Nanobody design against a bacterial DUF433 domain-containing protein

The site on this DUF433 domain-containing protein posed a problem of mixed chemistry. Its helices and loops set tryptophan, leucine, methionine and phenylalanine side chains beside aspartates and an arginine, so a binder had to cover nonpolar surface next to charges that are costly to strip of water. All structures and binding outcomes here were computed rather than measured.

Target sequence: MAVAVQKMKVHPYIVKHKGVCGGRSIIDGTRIPVWSLIKWYKLGMSLEDIIRDFPQLPPSHIHDAFSYYYDHQEEIESDIQENDNESYFRKMINEKVVS

Starting nanobody: QVQLVESGGGLVQPRGSLRLSCAASGFTIKFAIVSWYRQAPGKEREMVSTIERMSDNANYSDSVKGRFTISRDNAKNTVYLHMNSLKPEDTAVYYCNAEAPFTNPWGQGTQVTVSS

This is the structural model for those sequences.
Amino acid sequence: MAVAVQKMKVHPYIVKHKGVCGGRSIIDGTRIPVWSLIKWYKLGMSLEDIIRDFPQLPPSHIHDAFSYYYDHQEEIESDIQENDNESYFRKMINEKVVS
Amino acid sequence: QVQLVESGGGLVQPRGSLRLSCAASGFTIKFAIVSWYRQAPGKEREMVSTIERMSDNANYSDSVKGRFTISRDNAKNTVYLHMNSLKPEDTAVYYCNAEAPFTNPWGQGTQVTVSS
């Protein structure tokens, strides 16, 4: 049953929930978006650094987030760009509101 | 558990020196923006110095420029504030804050008192 035994690209620890991180992909059971891990990796934070900073998560969950990124690069790259714009905007709003 | 612990405060005479430490645990200080703040009784908390992520680039408030130096030791996961030429107006509780990739803790503070 070659058709019945099909390898699927499955990311068992990555989910999307409406209302959590704007519906962006996250590690299941957390509010950690995949794009945030990839952003900091691109800025020089090694996979080992990331795993060390989340001792409560099995390394498999972090690795699954990276696997998800490589299967969904356009999505995650877009999320990174949107976050850069949102962070700037929130910083401006917080400075005005907190005064 | 994510934590910052300040130490090294104490009583010192004017023109004296102190070194404050901000030791991090539960996260990596290398990737954080780390800032020292201070608060004297009856005053608002004010920024003293900031050191940028993954670098030795630092900024200082005008009131401490030339007298204070911030530095980072990634091997010890610690940031320091070297305070020289201390003045009575430097008397305050000194706090560190780290803006790290996934956490943003504050320390409990350490008292610096410069006698007159």
């Amino acid at each position: 049953m070659a058709v019945a035994v099909q390898k699927m690209k499955v990311h068992p620890y990555i989910v999307k929930h409406k209302g959590v991180c704007g519906g962006r992909s996250i590690i299941d059971g957390t509010r950690i978006p995949v794009w945030s891990l990839i952003k900091w990796y691109k800025l020089g934070m090694s996979l080992e650094d990331i795993i060390r900073d989340f001792p409560q998560l099995p390394p498999s969950h972090i690795h699954d987030a990276f696997s998800y990124y490589y299967d969904h690069q356009e999505e995650i790259e877009s999320d990174i760009q949107e976050n850069d714009n949102e962070s700037y905007f929130r910083k401006m709003i917080n400075e005005k509101v907190v005064s | 558990q994510v934590q910052l612990v300040e130490s090294g405060g104490g009583l010192v005479q004017p023109r004296g020196s102190l070194r404050l430490s901000c030791a991090a645990s539960g996260f990596t200080i290398k990737f954080a923006i780390v800032s020292w703040y201070r608060q004297a009784p009856g005053k608002e908390r004010e920024m003293v110095s900031t050191i940028e992520r993954m670098s030795d680039n630092a900024n200082y408030s005008d009131s401490v420029k030339g007298r204070f130096t911030i530095s980072r030791d990634n091997a010890k996961n610690t940031v320091y504030l070297h305070m020289n030429s201390l003045k009575p107006e430097d008397t305050a509780v000194y706090y560190c804050n780290a803006e790290a990739p996934f956490t943003n803790p504050w320390g409990q503070g350490t008292q610096v008192t410069v006698s007159s």

Numbering is sequential along each chain, with no antibody scheme applied. In the starting nanobody's CDR1, T28 hydrogen-bonded to target D53, and F31 lay against target G44, M45 and D49. In CDR2, R53 met target W40 and M54 met target L43. In CDR3, P101 and F102 both rested on target W40 and M45, with F102 also reaching target L37 and F54. This was the first working design, and mutations were carried forward only when a trial improved on the working design of the time.

In trial 1, the computed binding call for G26L with R53K was a loss. Binder G26 had grazed target D53, and binder R53 had leaned on target W40. Lysine lacks the flat guanidinium that can stack on tryptophan, but the variant could not be placed reliably, and either mutation may have been responsible.

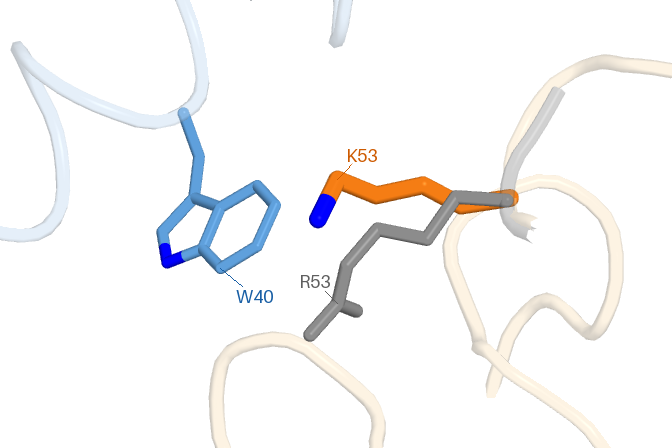
R53K beside target W40, with the old side chain gray, the new one orange and target residues blue. The close-ups each come from a single predicted structure, whose polar contacts are dashed; the text goes by what most predictions agree on, which may be fewer bonds.

Once T28Y and F102Q were introduced in trial 2, the nanobody became a far weaker predicted binder. No dependable complex emerged. Glutamine probably suited the nonpolar patch around target L37, W40 and F54 poorly, while the bulky tyrosine may have disrupted the hydrogen bond to target D53.

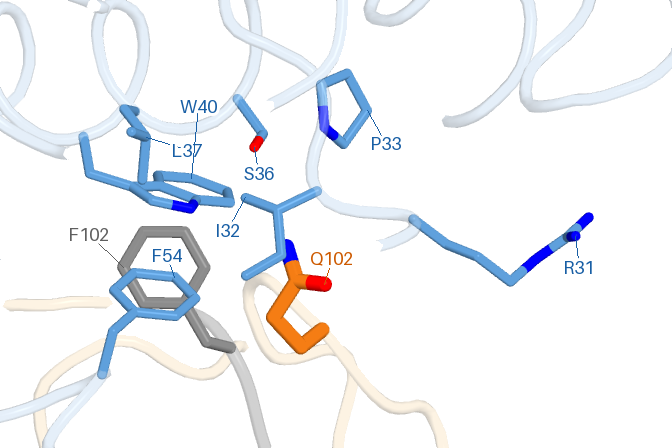
F102Q among target residues including S36, L37, W40 and F54.

Under the F31I and R53G variant of trial 3, predicted interaction with the target was strongly disfavored. The mutations removed the ring over target G44 and M45 and the whole side chain beside target W40. With the new pose uncertain, their costs could not be separated.

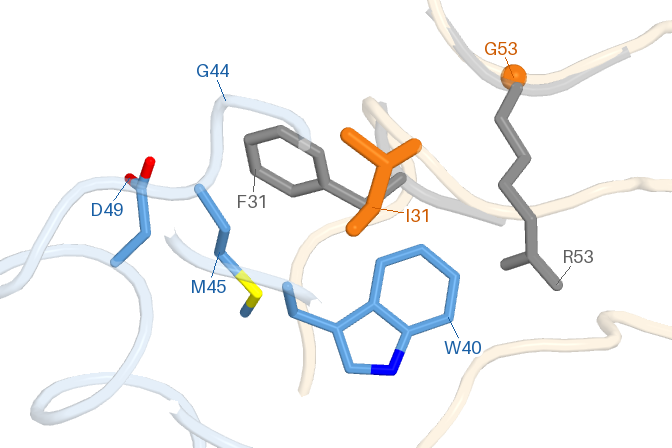
F31I and R53G laid onto the earlier pose, with target W40, G44, M45 and D49.

In trial 4, F31E with R53K rendered the nanobody far less potent in modelled binding. The model settled on no clear arrangement, but in the old one glutamate would have replaced a nonpolar ring with a negative charge near target D49, a plausible source of repulsion.

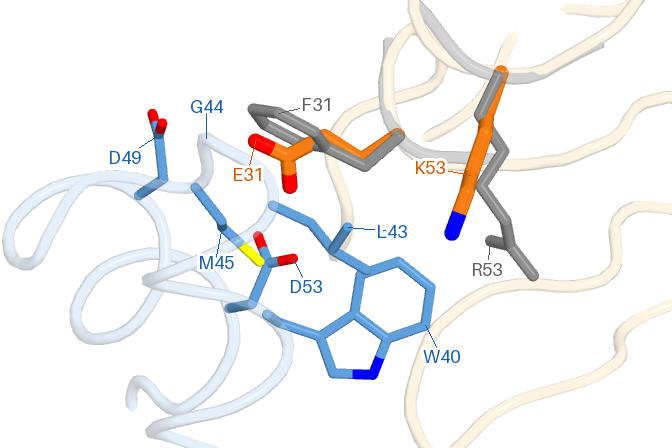
F31E and R53K laid onto the earlier pose, near target W40, M45 and D49.

The predicted outcome of A100S with F102Y, trial 5, was no real change in binding, and neither was kept. Binder position 100 made no lasting contact before or after. Y102 retained target L37, W40 and F54 and exchanged M45 for S36, hydrogen-bonding to that serine and to the backbone of S36 and L37. The new bonds may only have repaid the cost of burying a hydroxyl.

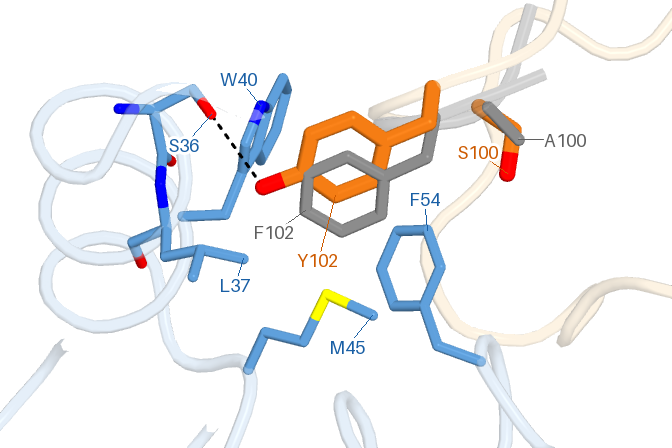
F102Y and A100S with target S36, L37, W40, M45 and F54.

Applied to the working design in trial 6, F31L with P101V strongly disfavored predicted binding. Both original residues had touched target M45, and the variant had no trustworthy pose. Leucine and valine are also nonpolar, which suggested that the flat aromatic face, the proline's backbone restraint or both mattered beyond hydrophobicity.

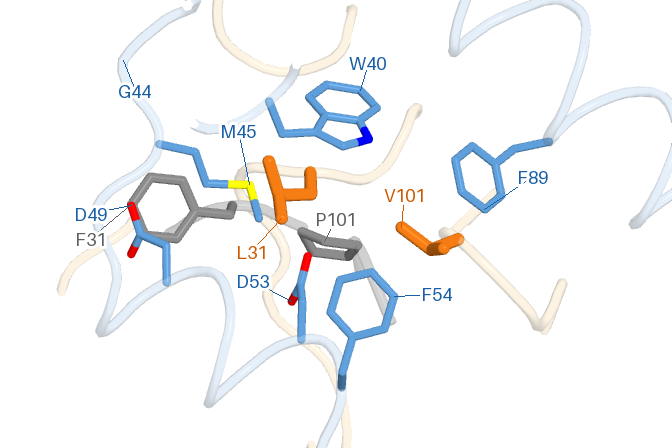
F31L and P101V with target residues including W40, G44, M45 and D49.

For M54F with A58T, trial 7, the computed call was a loss. Binder M54 had touched target L43, whereas binder A58 had no stable partner. A rigid ring may have fitted less well than flexible methionine, though the complex was too uncertain to show this.

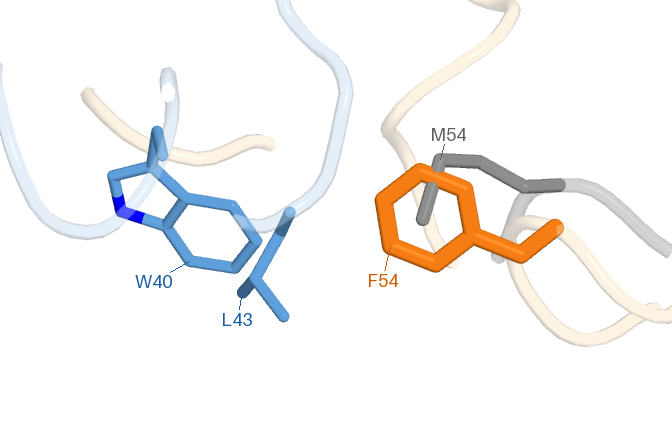
M54F beside target W40 and L43.

Once T28S and F102V were introduced in trial 8, the nanobody became a weaker predicted binder. Its placement was unresolved. Serine preserved a hydroxyl, but valine was probably too short to span target L37, W40, M45 and F54 as phenylalanine had.

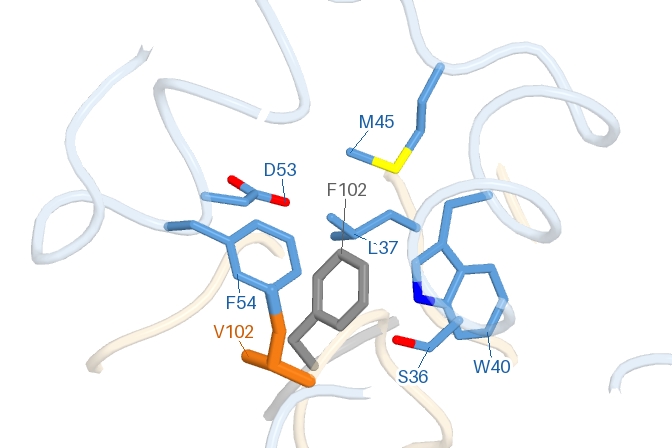
F102V with target S36, L37, W40, M45, D53 and F54.

Under G26P and F31W in trial 9, modelled interaction was strongly favored, and both entered the working design. Where glycine had only brushed target D53, P26 rested on target P55. W31 kept the phenylalanine's partners, reached target L43 and hydrogen-bonded to target D49. An indole offers a broad face and an NH donor, which likely suited a nonpolar surface bordered by a carboxylate.

The pose also shifted. Binder V2 met target P55, binder F27 met target D53 and binder T28 bonded to target D49, while binder F102 left target M45. The gain could not be assigned to either mutation alone.

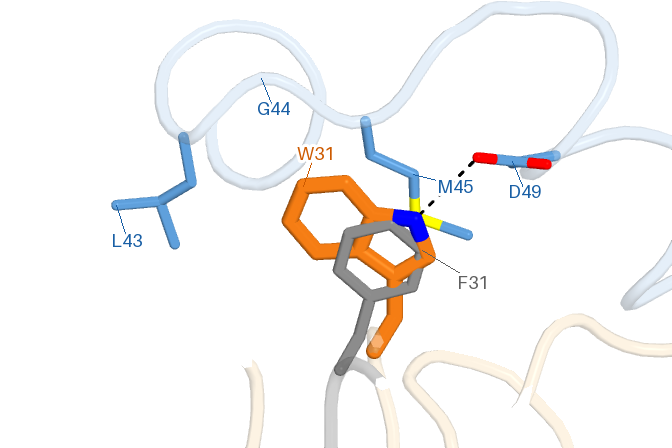
F31W with target L43, G44, M45 and D49.

In trial 10, W31V with F102W rendered the nanobody far less potent in predicted binding. V31 touched only target M45. Binder F102 had been surrounded by target I32, S36, L37, W40, I50, D53 and F54; W102 gained target M45 and a bond to S36, but lost I32, I50 and the bond from its own backbone to D53. The shifted pose undid the recent contacts of binder V2, F27 and T28. A salt bridge from binder K30 to target D49 and bonds from binder T28 to target D53 evidently did not compensate.

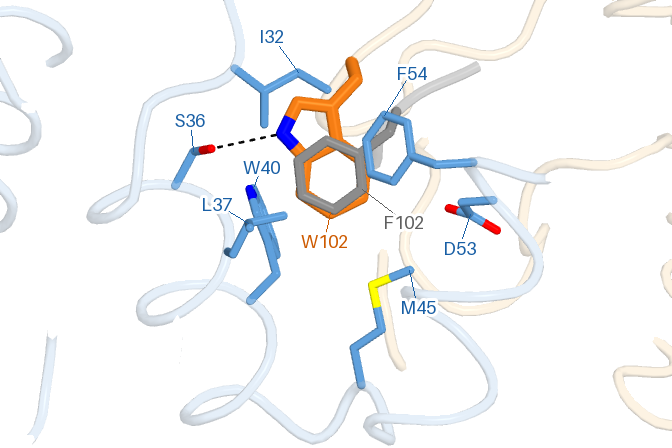
F102W among target residues including I32, S36, L37, W40 and F54.

The computed outcome of F27Y with R53T, trial 11, was a large loss of binding. Binder F27 had lain against target D53 and binder R53 against target W40. The nanobody adopted a different pose in which neither replacement held a contact, suggesting that at least one original residue helped set its orientation.

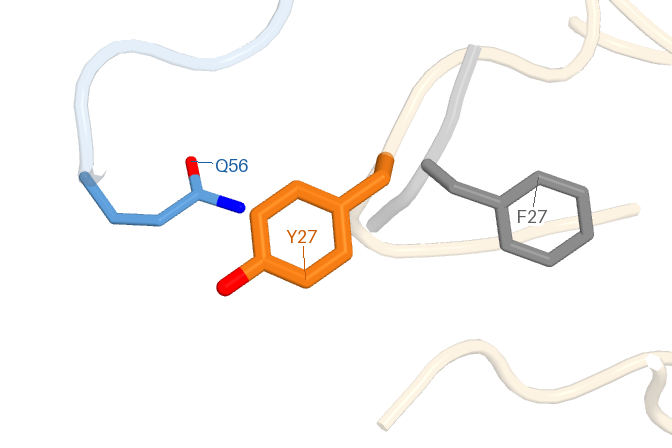
F27Y near target Q56, with the old binder laid onto the new pose.

Applied to the working design in trial 12, T28Q with W31Y disfavored modelled binding. Y31 still hydrogen-bonded to target D49 but no longer covered target L43 and G44. Q28 lost threonine's bond to target D49 and bonded through its backbone to target D53. As the pose moved, binder V2 and F27 lost their contacts, and binder F102 traded its bond to target D53 for contact with M45. A donor at position 31 was apparently insufficient to hold the arrangement.

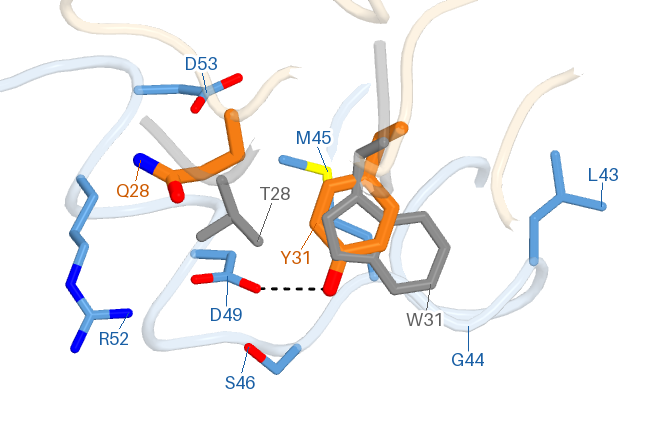
W31Y and T28Q with target residues including L43, G44, M45, D49 and D53.

The computed call for P26D with P101L, trial 13, was a large loss. The prolines had contacted target P55 and target W40 and M45, respectively. No credible pose remained to explain the result, although looser loops and an added negative charge near the target's aspartates were both possible causes.

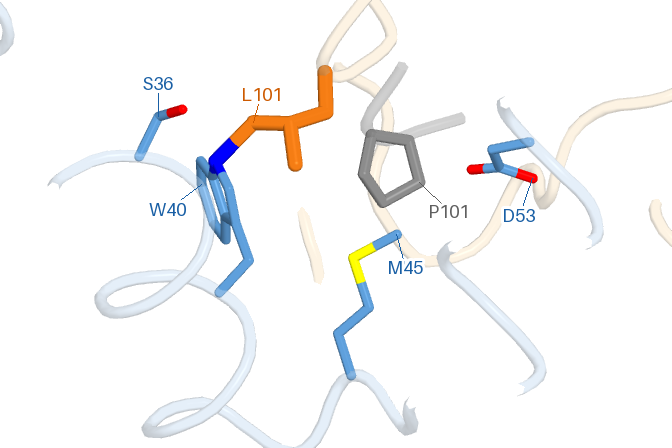
P101L with target S36, W40, M45 and D53.

Once N57S and T103N were introduced in trial 14, the nanobody became a tighter predicted binder, and both were carried forward. Binder T103 had scarcely reached target D53, whereas N103 hydrogen-bonded to its backbone, perhaps through the amide's longer reach. Binder position 57 had no consistent contact in either form, making T103N the likelier contributor, though it was not tested alone.

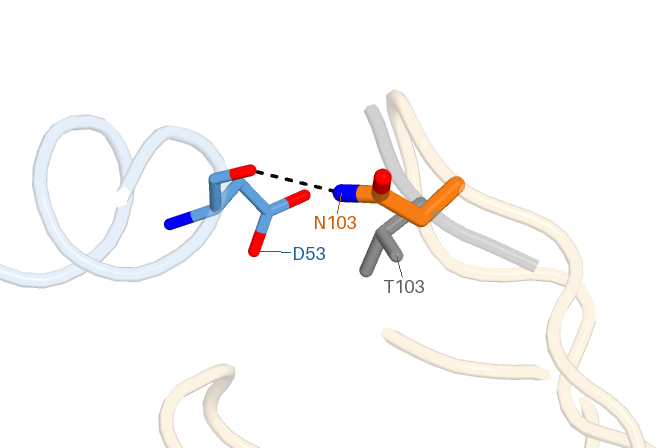
T103N beside target D53.

Under W31K and F102Y in trial 15, predicted interaction was strongly disfavored. The variant could not be positioned with confidence. Y102 had been tolerated in trial 5, so suspicion fell on lysine, which could pair with target D49 but offered no ring to cover target G44 and M45. That earlier trial, however, preceded the change in pose.

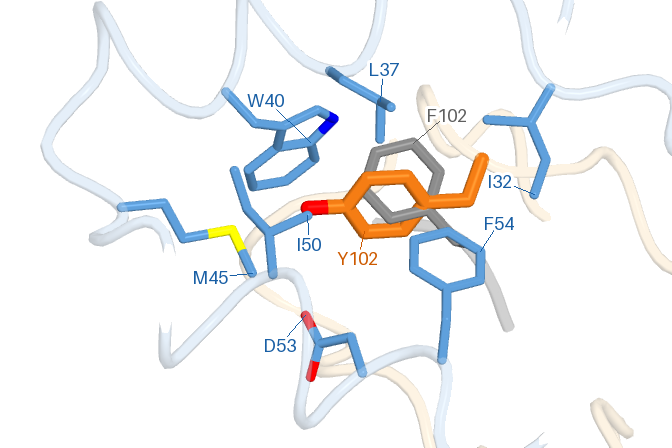
F102Y among target residues including I32, L37, W40, I50 and F54.

In trial 16, P26G with W31F rendered the nanobody far less potent in computed binding. G26 lost the proline's contact with target P55 and its backbone bond to target R52. F31 kept target G44 and M45 but lost D49. Binder V2 also left target P55, and the backbone bond to target D53 passed from binder F102 to T28. This reversal supported the value of the trial 9 pair without separating its members.

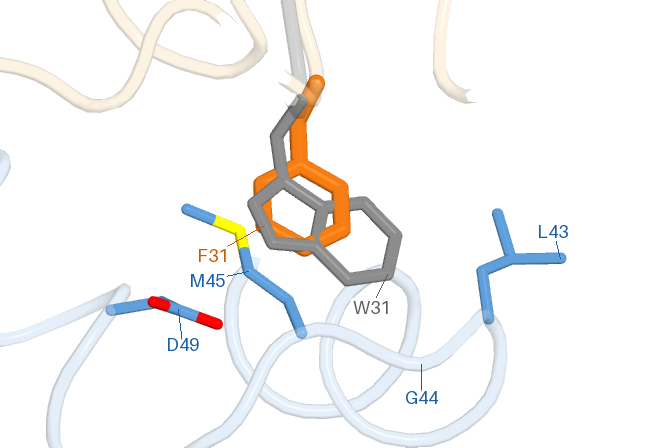
W31F with target L43, G44, M45 and D49.

The best design overall came from trial 14 and carried G26P, F31W, N57S and T103N. It was predicted to bind far better than the starting nanobody, with moderate confidence in the modelled interface.

Final nanobody: QVQLVESGGGLVQPRGSLRLSCAASPFTIKWAIVSWYRQAPGKEREMVSTIERMSDSANYSDSVKGRFTISRDNAKNTVYLHMNSLKPEDTAVYYCNAEAPFNNPWGQGTQVTVSS

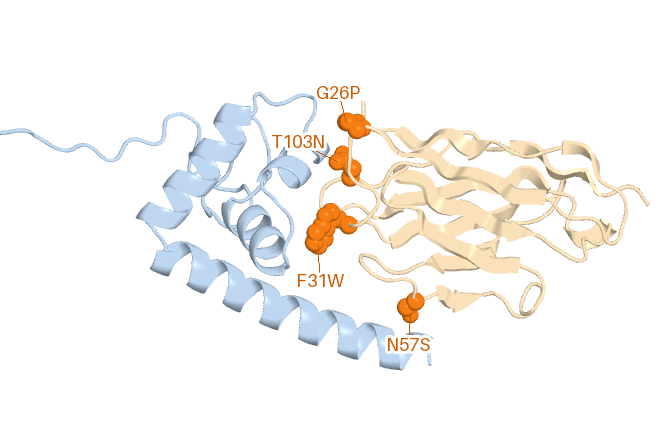
The final complex, with the target pale blue, the binder pale orange and side chains that differ from the start as orange spheres.

For this target, the predictions favored two aromatic anchors on the binder: tryptophan at 31, covering target G44 and M45 while bonding to D49, and phenylalanine at 102, against target L37, W40 and F54. Around them they favored prolines at 26 and 101, on target P55 and on target W40 and M45, with binder F27 against target D53 and binder R53 against target W40. The preferred partners for the acidic edge were neutral hydrogen-bonding side chains, binder T28 for target D49 and binder N103 for the backbone of target D53.

The predictions argued against aliphatic or charged residues at 31, nonaromatic residues at 102 and replacement of either proline. Tyrosine at 102 was at best neutral, and tryptophan there appeared only in a far weaker predicted binder. Because every trial changed two residues, each preference for a single position remains an inference.